Student: A glycine, the first of three in a row, marks a loop beside a helix on our target, the bacterial nucleoid-associated protein ENW10_11795.

The target sequence is: MPVADIDLSALLKQAQALQEQFKRMQEEAASKTVEAQSGGGMVRVTADGSMRIRKIEIDPMLIGANDKAMLEDLIVVAVNDALARAQSLVTEQLGRLGPLAGLKLPGFGD

The starting nanobody, numbered sequentially along its chain, is: QVQLVESGGGLVQAGGSLRLSCAASGSISNAIITGWYRQAPGKQRELVAAILRNGKIIYADSVKGRFTLSRDNAKNTVYLQMNSLKPEDTAVYYCNVDLEREYWGQGTQVTVSS

Co-folded model of the target and the binder:
């Protein structure tokens, strides 16, 4: 009785199922967005779960203020907050996979 | 983490004055922008006044000449002096500070009766 063949086939099916779950998780996260702001909403940033910035909106009042360094700093604040919110979304999706709880993944607290 | 607590709101007759204070639990001397926003019922939150990093102060057109924004870095407090108040100034006033992230207070109600 080739017990090794039965064990290998079951392991391959489990690996394929996990790979499909991970791919679906990645696709779902990439389709979701989060928003963050700075400057009282005069800078608004949208990010997605693939850690991409989708949109930056800047109030014309900040442009008229003619302070490039301040605008850059406000953008950094909003972008960092948006990416932190996107990372929390991805971390929540990874928690739903269970088996990955003890593993280190690229971009998740290396 | 910084907590912001507004005070000084209340009921006042048109033409009157109020001074709002926003006390921060930590230093705001390095804030990118510090200011006051307001939201009347059914309206979007709007800028009232803000201190920019370079010390320049900007005001909404509707409050210029009537409101004065100031900051006391030693007390970590931001003030809004509101003079010649009008019924249209009625709103909840929120303190806002941008440091490593954006911070908001709970808001203080200002009601101006005609």
């Amino acid at each position: 009785m080739p017990v090794a063949d039965i064990d290998l086939s079951a392991l391959l099916k489990q690996a394929q199922a996990l790979q499909e779950q991970f791919k679906r998780m990645q696709e779902e996260a990439a389709s979701k967005t989060v928003e963050a702001q700075s400057g009282g909403g005069m800078v608004r940033v949208t990010a997605d779960g693939s850690m991409r910035i989708r949109k930056i909106e800047i109030d014309p009042m900040l442009i008229g203020a003619n302070d490039k360094a301040m605008l850059e700093d406000l953008i950094v604040v909003a972008v960092n907050d948006a990416l932190a919110r996107a990372q929390s979304l991805v971390t929540e999706q990874l928690g739903r996979l269970g088996p990955l709880a003890g593993l280190k993944l690229p971009g998740f607290g290396d | 983490q910084v907590q912001l607590v507004e005070s000084g709101g209340g009921l006042v007759q048109a033409g009157g004055s109020l001074r709002l204070s926003c006390a921060a639990s930590g230093s705001i001397s390095n804030a990118i922008i510090t200011g006051w926003y307001r939201q009347a019922p059914g309206k979007q939150r709007e800028l009232v006044a803000a201190i920019l990093r370079n010390g320049k102060i900007i005001y909404a057109d509707s409050v210029k000449g009537r409101f004065t924004l100031s900051r006391d870095n030693a007390k970590n407090t931001v003030y809004l002096q509101m003079n010649s108040l009008k019924p249209e100034d009625t709103a909840v006033y929120y303190c806002n500070v941008d440091l490593e992230r954006e911070y908001w207070g709970q808001g203080t109600q200002v009601t101006v009766s005609s």

How do they meet?

Tutor: All structures and outcomes here are predictions, with no measured affinities behind them. That glycine is target Gly39, whose backbone hydrogen-bonds to binder Tyr37, Asp98 and Glu102. Along the helix, binder Ile32, Ile33 and Leu52 cover target Met70 and Leu74 between them, while binder Arg53 forms a salt bridge with target Asp73.

Student: True or false: I33V+E102S would outperform the starting design.

Tutor: False, they are predicted to tie, so the start remains the incumbent, our best so far. In CDR1, Val33 keeps target Leu74 and adds Gly39. In CDR3, the short Ser102 loses glutamate's hydrogen bonds to target Gln37, Gly39 and Gly40. The swaps may offset each other.

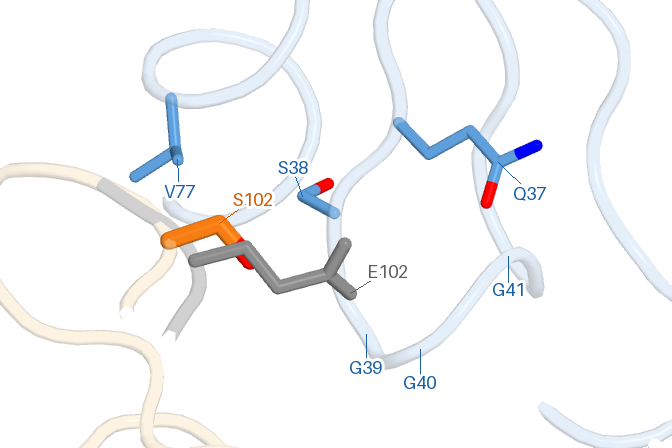
E102S beside target Gln37 to Gly41 and Val77, with the old side chain gray, the new one orange and target residues blue. Each close-up shows one of several predicted models, with close polar atoms joined by dashes; only those that persist from model to model count as bonds in the text.

Student: Should L52I+E102L be avoided?

Tutor: Yes, predicted binding drops sharply, and no reliable pose emerges. Binder Leu52 in CDR2 normally rests on target Met70. Isoleucine branches differently, and leucine at 102 lacks a hydrogen-bonding side chain, so either could be responsible.

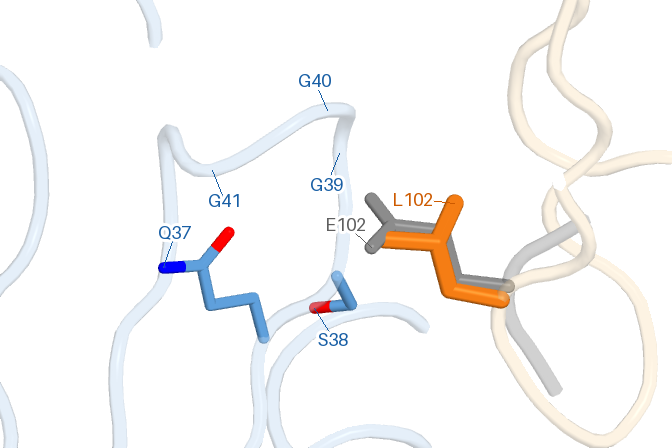
E102L beside target Gln37 to Gly41.

Student: Does D98S+E102H give better affinity than the incumbent has?

Tutor: No, poorer predicted affinity. Binder Ser98 keeps the bond to target Gly39 but loses aspartate's packing against Ser38 and Leu74. Binder His102 engages only target Gln37, leaving the glycines less supported.

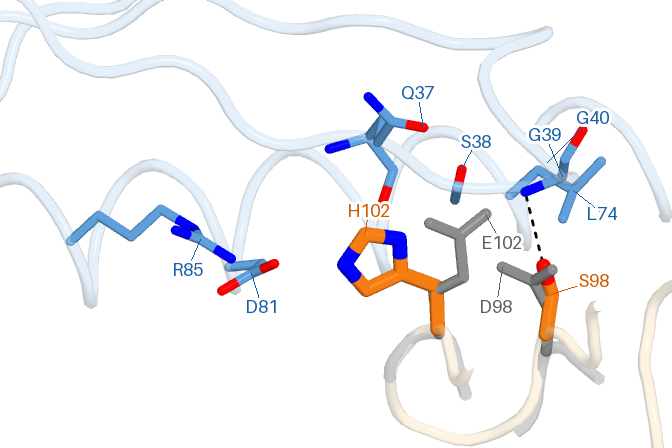
D98S+E102H with target Gln37 to Gly40, Leu74, Asp81 and Arg85.

Student: Suppose I32F+E102Q were introduced. What would happen?

Tutor: Binding is expected to weaken greatly, with no dependable pose. An aromatic ring may crowd the spot where binder Ile32 meets target Met70, Asp73 and Leu74, but position 102 loses its charge in the same round.

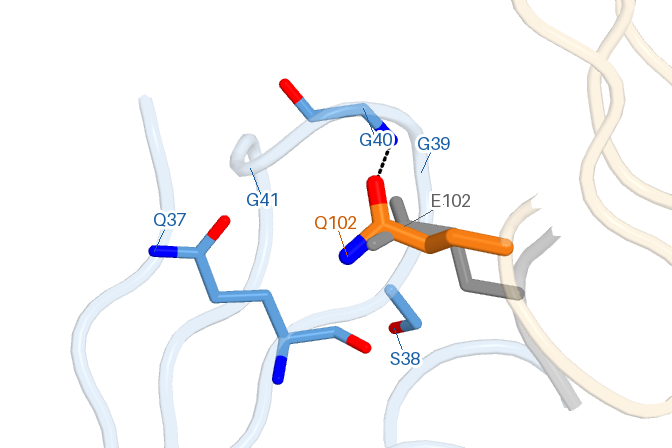
E102Q next to target Gln37 to Gly41.

Student: Does I32L+N54G outperform the incumbent?

Tutor: No, it is predicted to underperform. Binder Leu32 keeps target Asp73 and Leu74 but loses Met70, and Gly54 in CDR2 gives up a faint touch on target Asp67. Binder Ile33 gains contact with target Gly39 while binder Glu102 loses its bond there, suggesting a shift in seating.

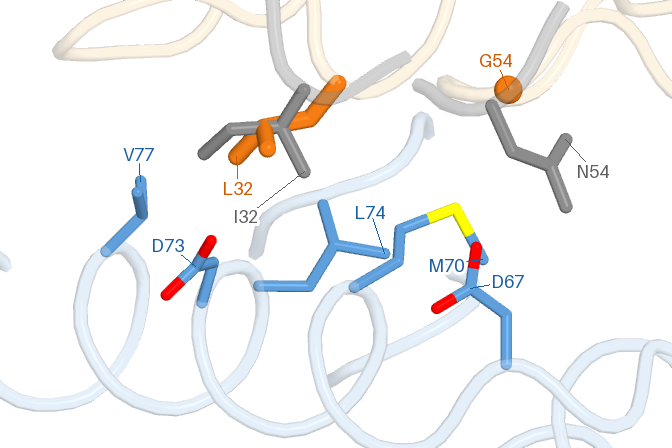
I32L+N54G with target Asp67, Met70, Asp73, Leu74 and Val77.

Student: Does N54S+D98N still hold onto the target as well as before?

Tutor: Yes, and even better in the predictions, so it becomes the incumbent. Binder Ser54 grazes target Asp67, just as asparagine does. Binder Asn98 retains target Gly39 and Leu74, though not Ser38. A neutral amide may be easier to bury than a carboxylate and can donate hydrogen bonds to backbone, but neither swap is isolated.

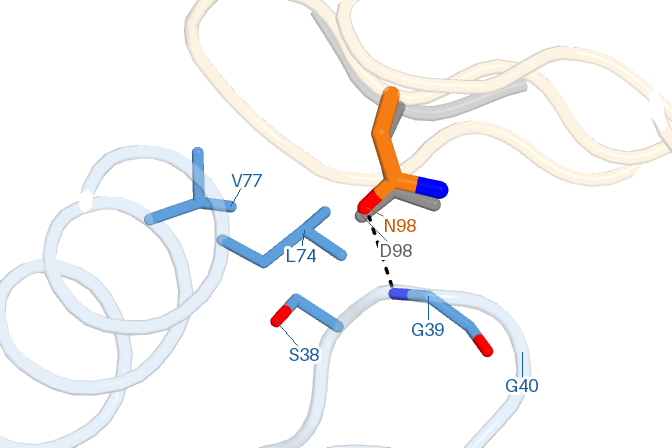
D98N with target Ser38 to Gly40, Leu74 and Val77.

Student: True or false: adding I32M+E102Q would beat this new incumbent.

Tutor: False, it is expected to bind less well. Binder Met32 trades target Met70 for Val77. Binder Gln102 still bonds to the target loop, and binder Asn96 adds a bond to target Gly40, so the contacts don't readily explain the decline.

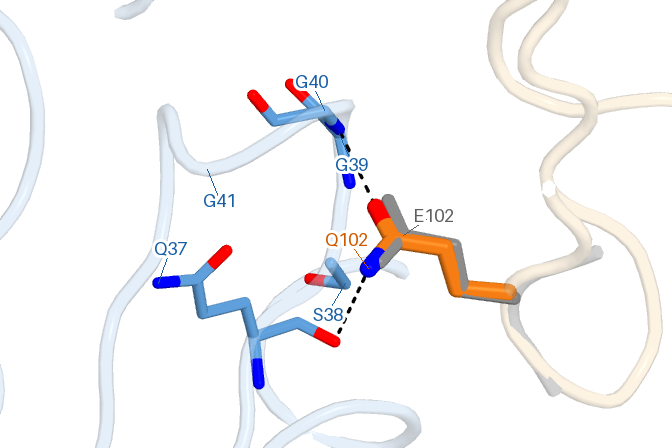
E102Q alongside target Gln37 to Gly41.

Student: Should I33Q+E100Y be avoided?

Tutor: Yes, computed binding falls steeply. Binder Ile33 sits against target Leu74, whereas glutamine only skims it and Met70, plausibly because a polar amide suits that greasy patch poorly. Tyr100 in CDR3 merely brushes target Val77, as glutamate does, plus Asn80 and Asp81.

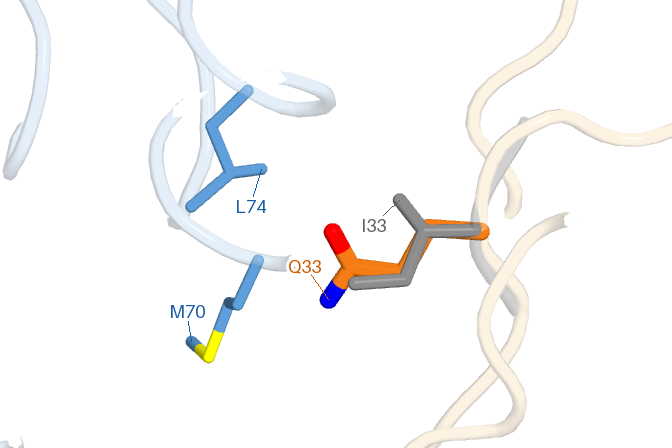
I33Q near target Met70 and Leu74, with the old binder laid onto the new pose.

Student: Does R101K+E102K give better affinity?

Tutor: No, far poorer modelled affinity. Binder position 101 stays marginal beside target Val77. Binder Lys102 leaves the glycines for a salt bridge with target Asp81, which brings it near the target's positive Arg85. That repulsion and the lost bonds may outweigh the gains, which include binder Leu47 touching target Met42.

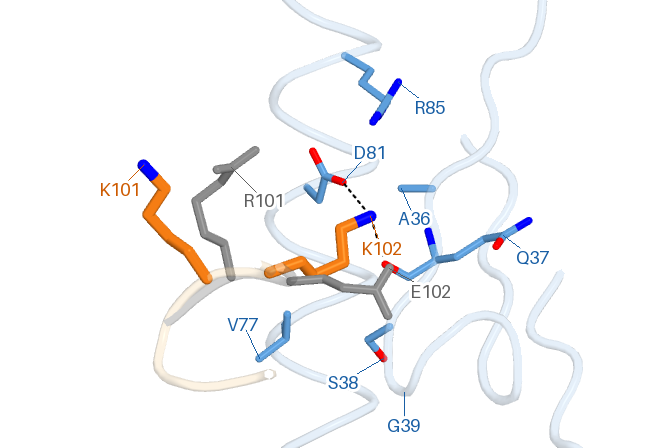
R101K+E102K with target Ala36 to Gly39, Val77, Asp81 and Arg85.

Student: Suppose I33R+E102M were introduced. How would binding respond?

Tutor: It is predicted to weaken severely, and the binder finds no convincing placement. Arginine would bring a charge to the target's hydrophobic Leu74, while methionine would remove the carboxylate facing the glycine loop. Both are plausible costs.

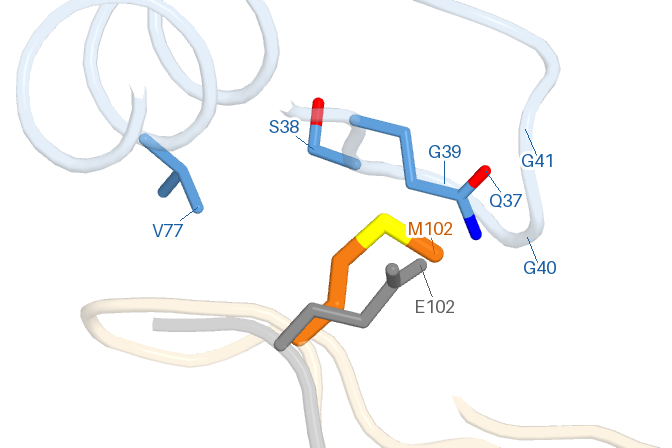
E102M near target Gln37 to Gly41 and Val77, with the variant laid onto the earlier design's pose.

Student: Does I32T+E100Y outperform the incumbent?

Tutor: No, it is predicted to underperform by a wide margin. Binder Thr32, smaller and more polar than isoleucine, retains only glancing contact with target Met70, Asp73 and Leu74. Binder Tyr100 hardly reaches target Val77. Both rounds containing E100Y fare badly, so it may share the blame.

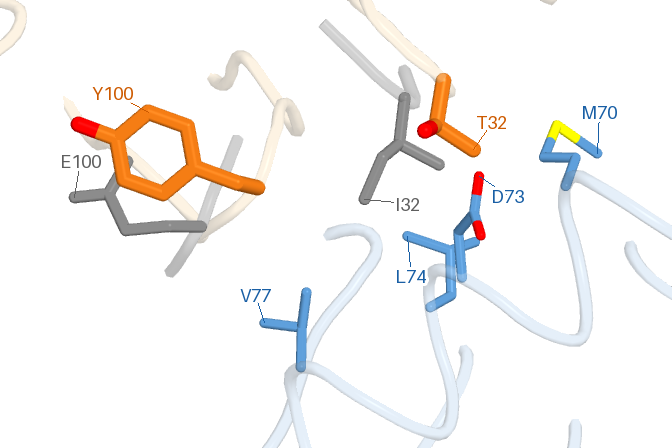
I32T+E100Y with target Met70, Asp73, Leu74 and Val77.

Student: Does T34I+N98T hold on as well as before?

Tutor: Yes, about as well by prediction, and the incumbent stays. Binder position 34 makes no lasting contact either way. Binder Thr98 preserves the bond to target Gly39 and the packing on Leu74, and adds Val77. Its hydroxyl and methyl seem able to cover asparagine's roles.

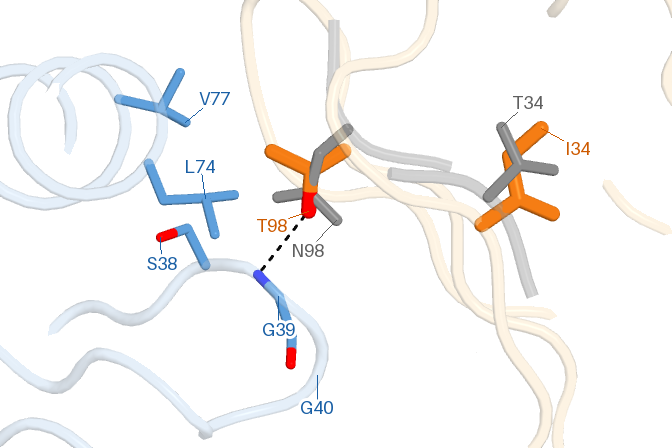
T34I+N98T with target Ser38 to Gly40, Leu74 and Val77.

Student: True or false: I32V+I33M would outperform the incumbent.

Tutor: True, predicted binding improves, and both swaps carry forward. Binder Val32 keeps target Asp73 and exchanges Met70 and Leu74 for Val77. Binder Met33 spans target Met42, Met70 and Leu74, where isoleucine reaches only Leu74. Its flexible chain may fill the hydrophobic patch as valine makes room, though the credit belongs to the pair. Elsewhere, binder Lys56 gains a salt bridge to target Asp67, and binder Ile58 and Arg101 settle against target Met70 and Asp81, respectively.

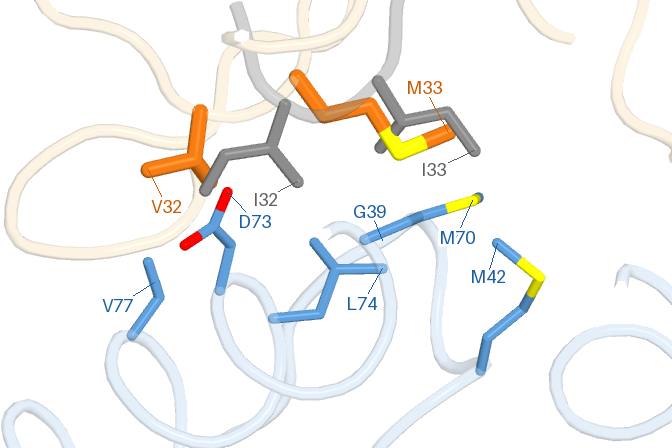
I32V+I33M with target Gly39, Met42, Met70, Asp73, Leu74 and Val77.

Student: Should R101W+E102I be avoided?

Tutor: Yes, expected binding drops heavily, without a trustworthy pose. Two charged CDR3 residues become hydrophobic, which probably suits neither the target's Asp81 and Arg85 nor its loop backbone.

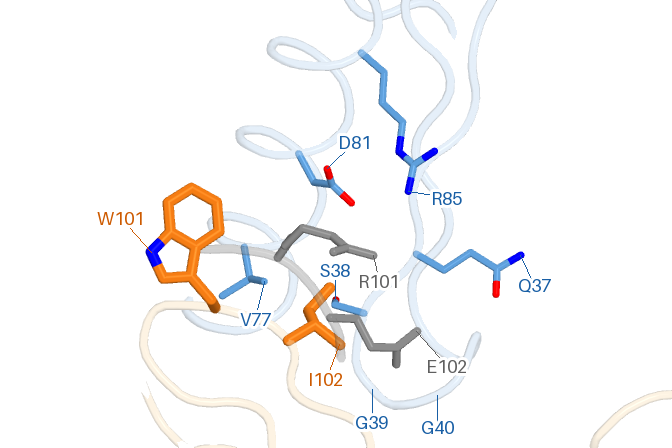
R101W+E102I with target Gln37 to Gly40, Val77, Asp81 and Arg85.

Student: Does M33L+L99F improve affinity?

Tutor: No, computed affinity is poorer. Binder Leu33 holds target Leu74 but loses Met42 and Met70, while binder position 99 still just grazes target Val77. Although binder Val32 picks up target Leu74, the result suggests that methionine's reach matters.

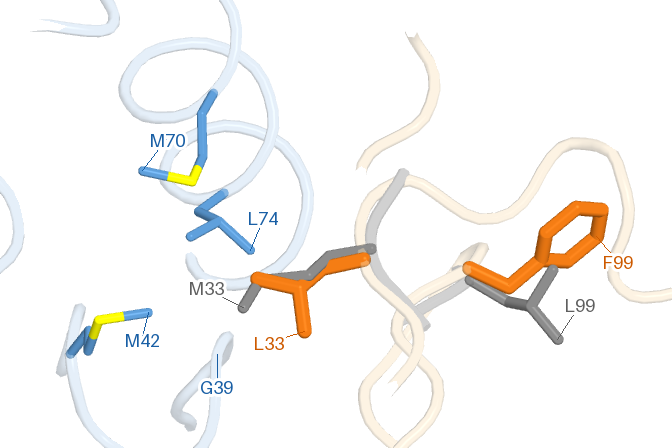
M33L+L99F with target Gly39, Met42, Met70 and Leu74.

Student: Suppose N98L+E102G were introduced. What then?

Tutor: Binding is expected to be much weaker, and no pose is credible. Binder Asn98 and Glu102 both bond to target Gly39, and neither replacement offers a polar side chain. Glycine may also loosen CDR3.

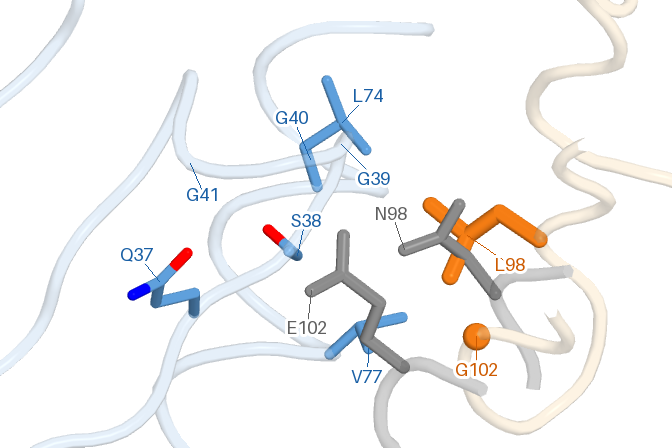
N98L+E102G with target Gln37 to Gly41, Leu74 and Val77.

Student: Does N98R+E102F outperform the incumbent?

Tutor: No, it falls far behind in the predictions, with its placement unresolved. The same two partners of target Gly39 become bulky, perhaps too bulky for a close approach to the backbone.

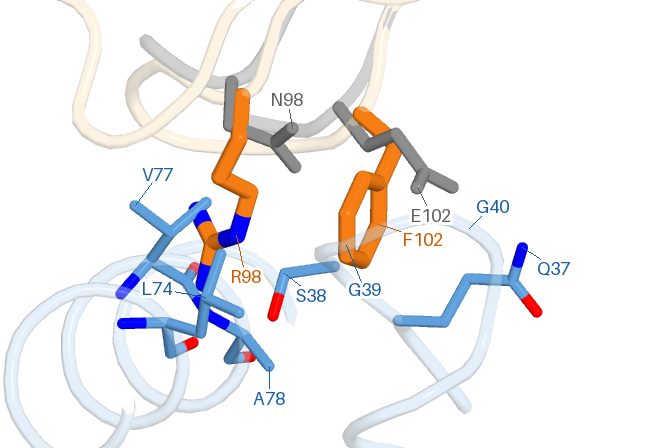
N98R+E102F near target Gln37 to Gly40, Leu74, Val77 and Ala78, with the variant laid onto the earlier design's pose.

Student: Does I58F+E102T hold on as well as the incumbent?

Tutor: No, its modelled hold is much weaker. Phe58 in CDR2 keeps target Met70, but binder Thr102 only leans on target Gln37, without glutamate's hydrogen bonds. Binder Met33 also loses target Met70, and binder Val32 shifts from target Val77 to Leu74, so both loop and helix may contribute.

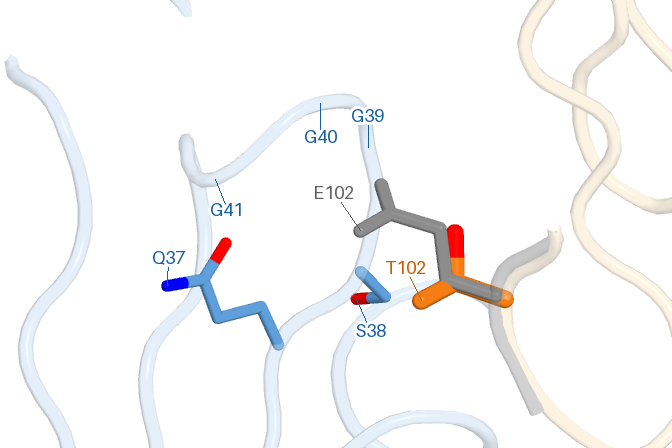
E102T beside target Gln37 to Gly41.

Student: True or false: N96Q+R101Y would outperform the incumbent.

Tutor: False, predicted binding is far worse. Binder position 96 remains at the fringe of the target's glycines. Binder Tyr101 keeps target Asp81 and removes a like charge near Arg85, which sounds helpful. However, binder Met33 and Ile58 both lose target Met70, so the damage may be indirect.

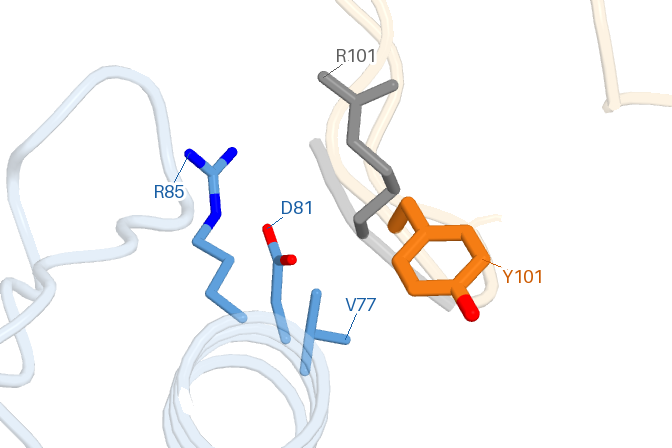
R101Y with target Val77, Asp81 and Arg85.

Student: Which design comes out best overall?

Tutor: The one carrying I32V+I33M+N54S+D98N. It has a confidently modelled interface and is predicted to bind far better than the start.

Its sequence is: QVQLVESGGGLVQAGGSLRLSCAASGSISNAVMTGWYRQAPGKQRELVAAILRSGKIIYADSVKGRFTLSRDNAKNTVYLQMNSLKPEDTAVYYCNVNLEREYWGQGTQVTVSS

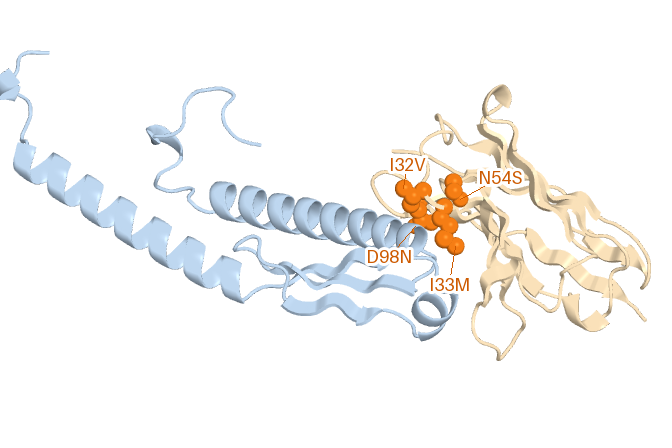
The whole final complex, with the target pale blue, the binder pale orange and the side chains that differ from the start as orange spheres.

Student: So what does this target want from a binder?

Tutor: At the target's glycine loop, the predictions favor hydrogen-bonding partners: binder Tyr37, Glu102 and a compact, neutral polar residue at 98, either asparagine or apparently threonine. Binder Trp104 adds packing against target Gly40.

On the target's hydrophobic patch of Met42, Met70 and Leu74, they favor a flexible methionine at binder position 33, paired with a small valine at 32. Binder Leu52 and Ile58 help enclose target Met70, and binder Leu47 covers target Met61. Around that patch, the binder's positive Arg53 and Lys56 pair with target Asp73 and Asp67.

Because the swaps come in pairs, the cautions are inferences. The predictions disfavor polar or charged residues at binder positions 32 and 33, leucine or arginine at 98, and changes that uncover target Met70. They also favor leaving binder Glu102 alone: every variant replacing it does worse, apart from one tie with serine.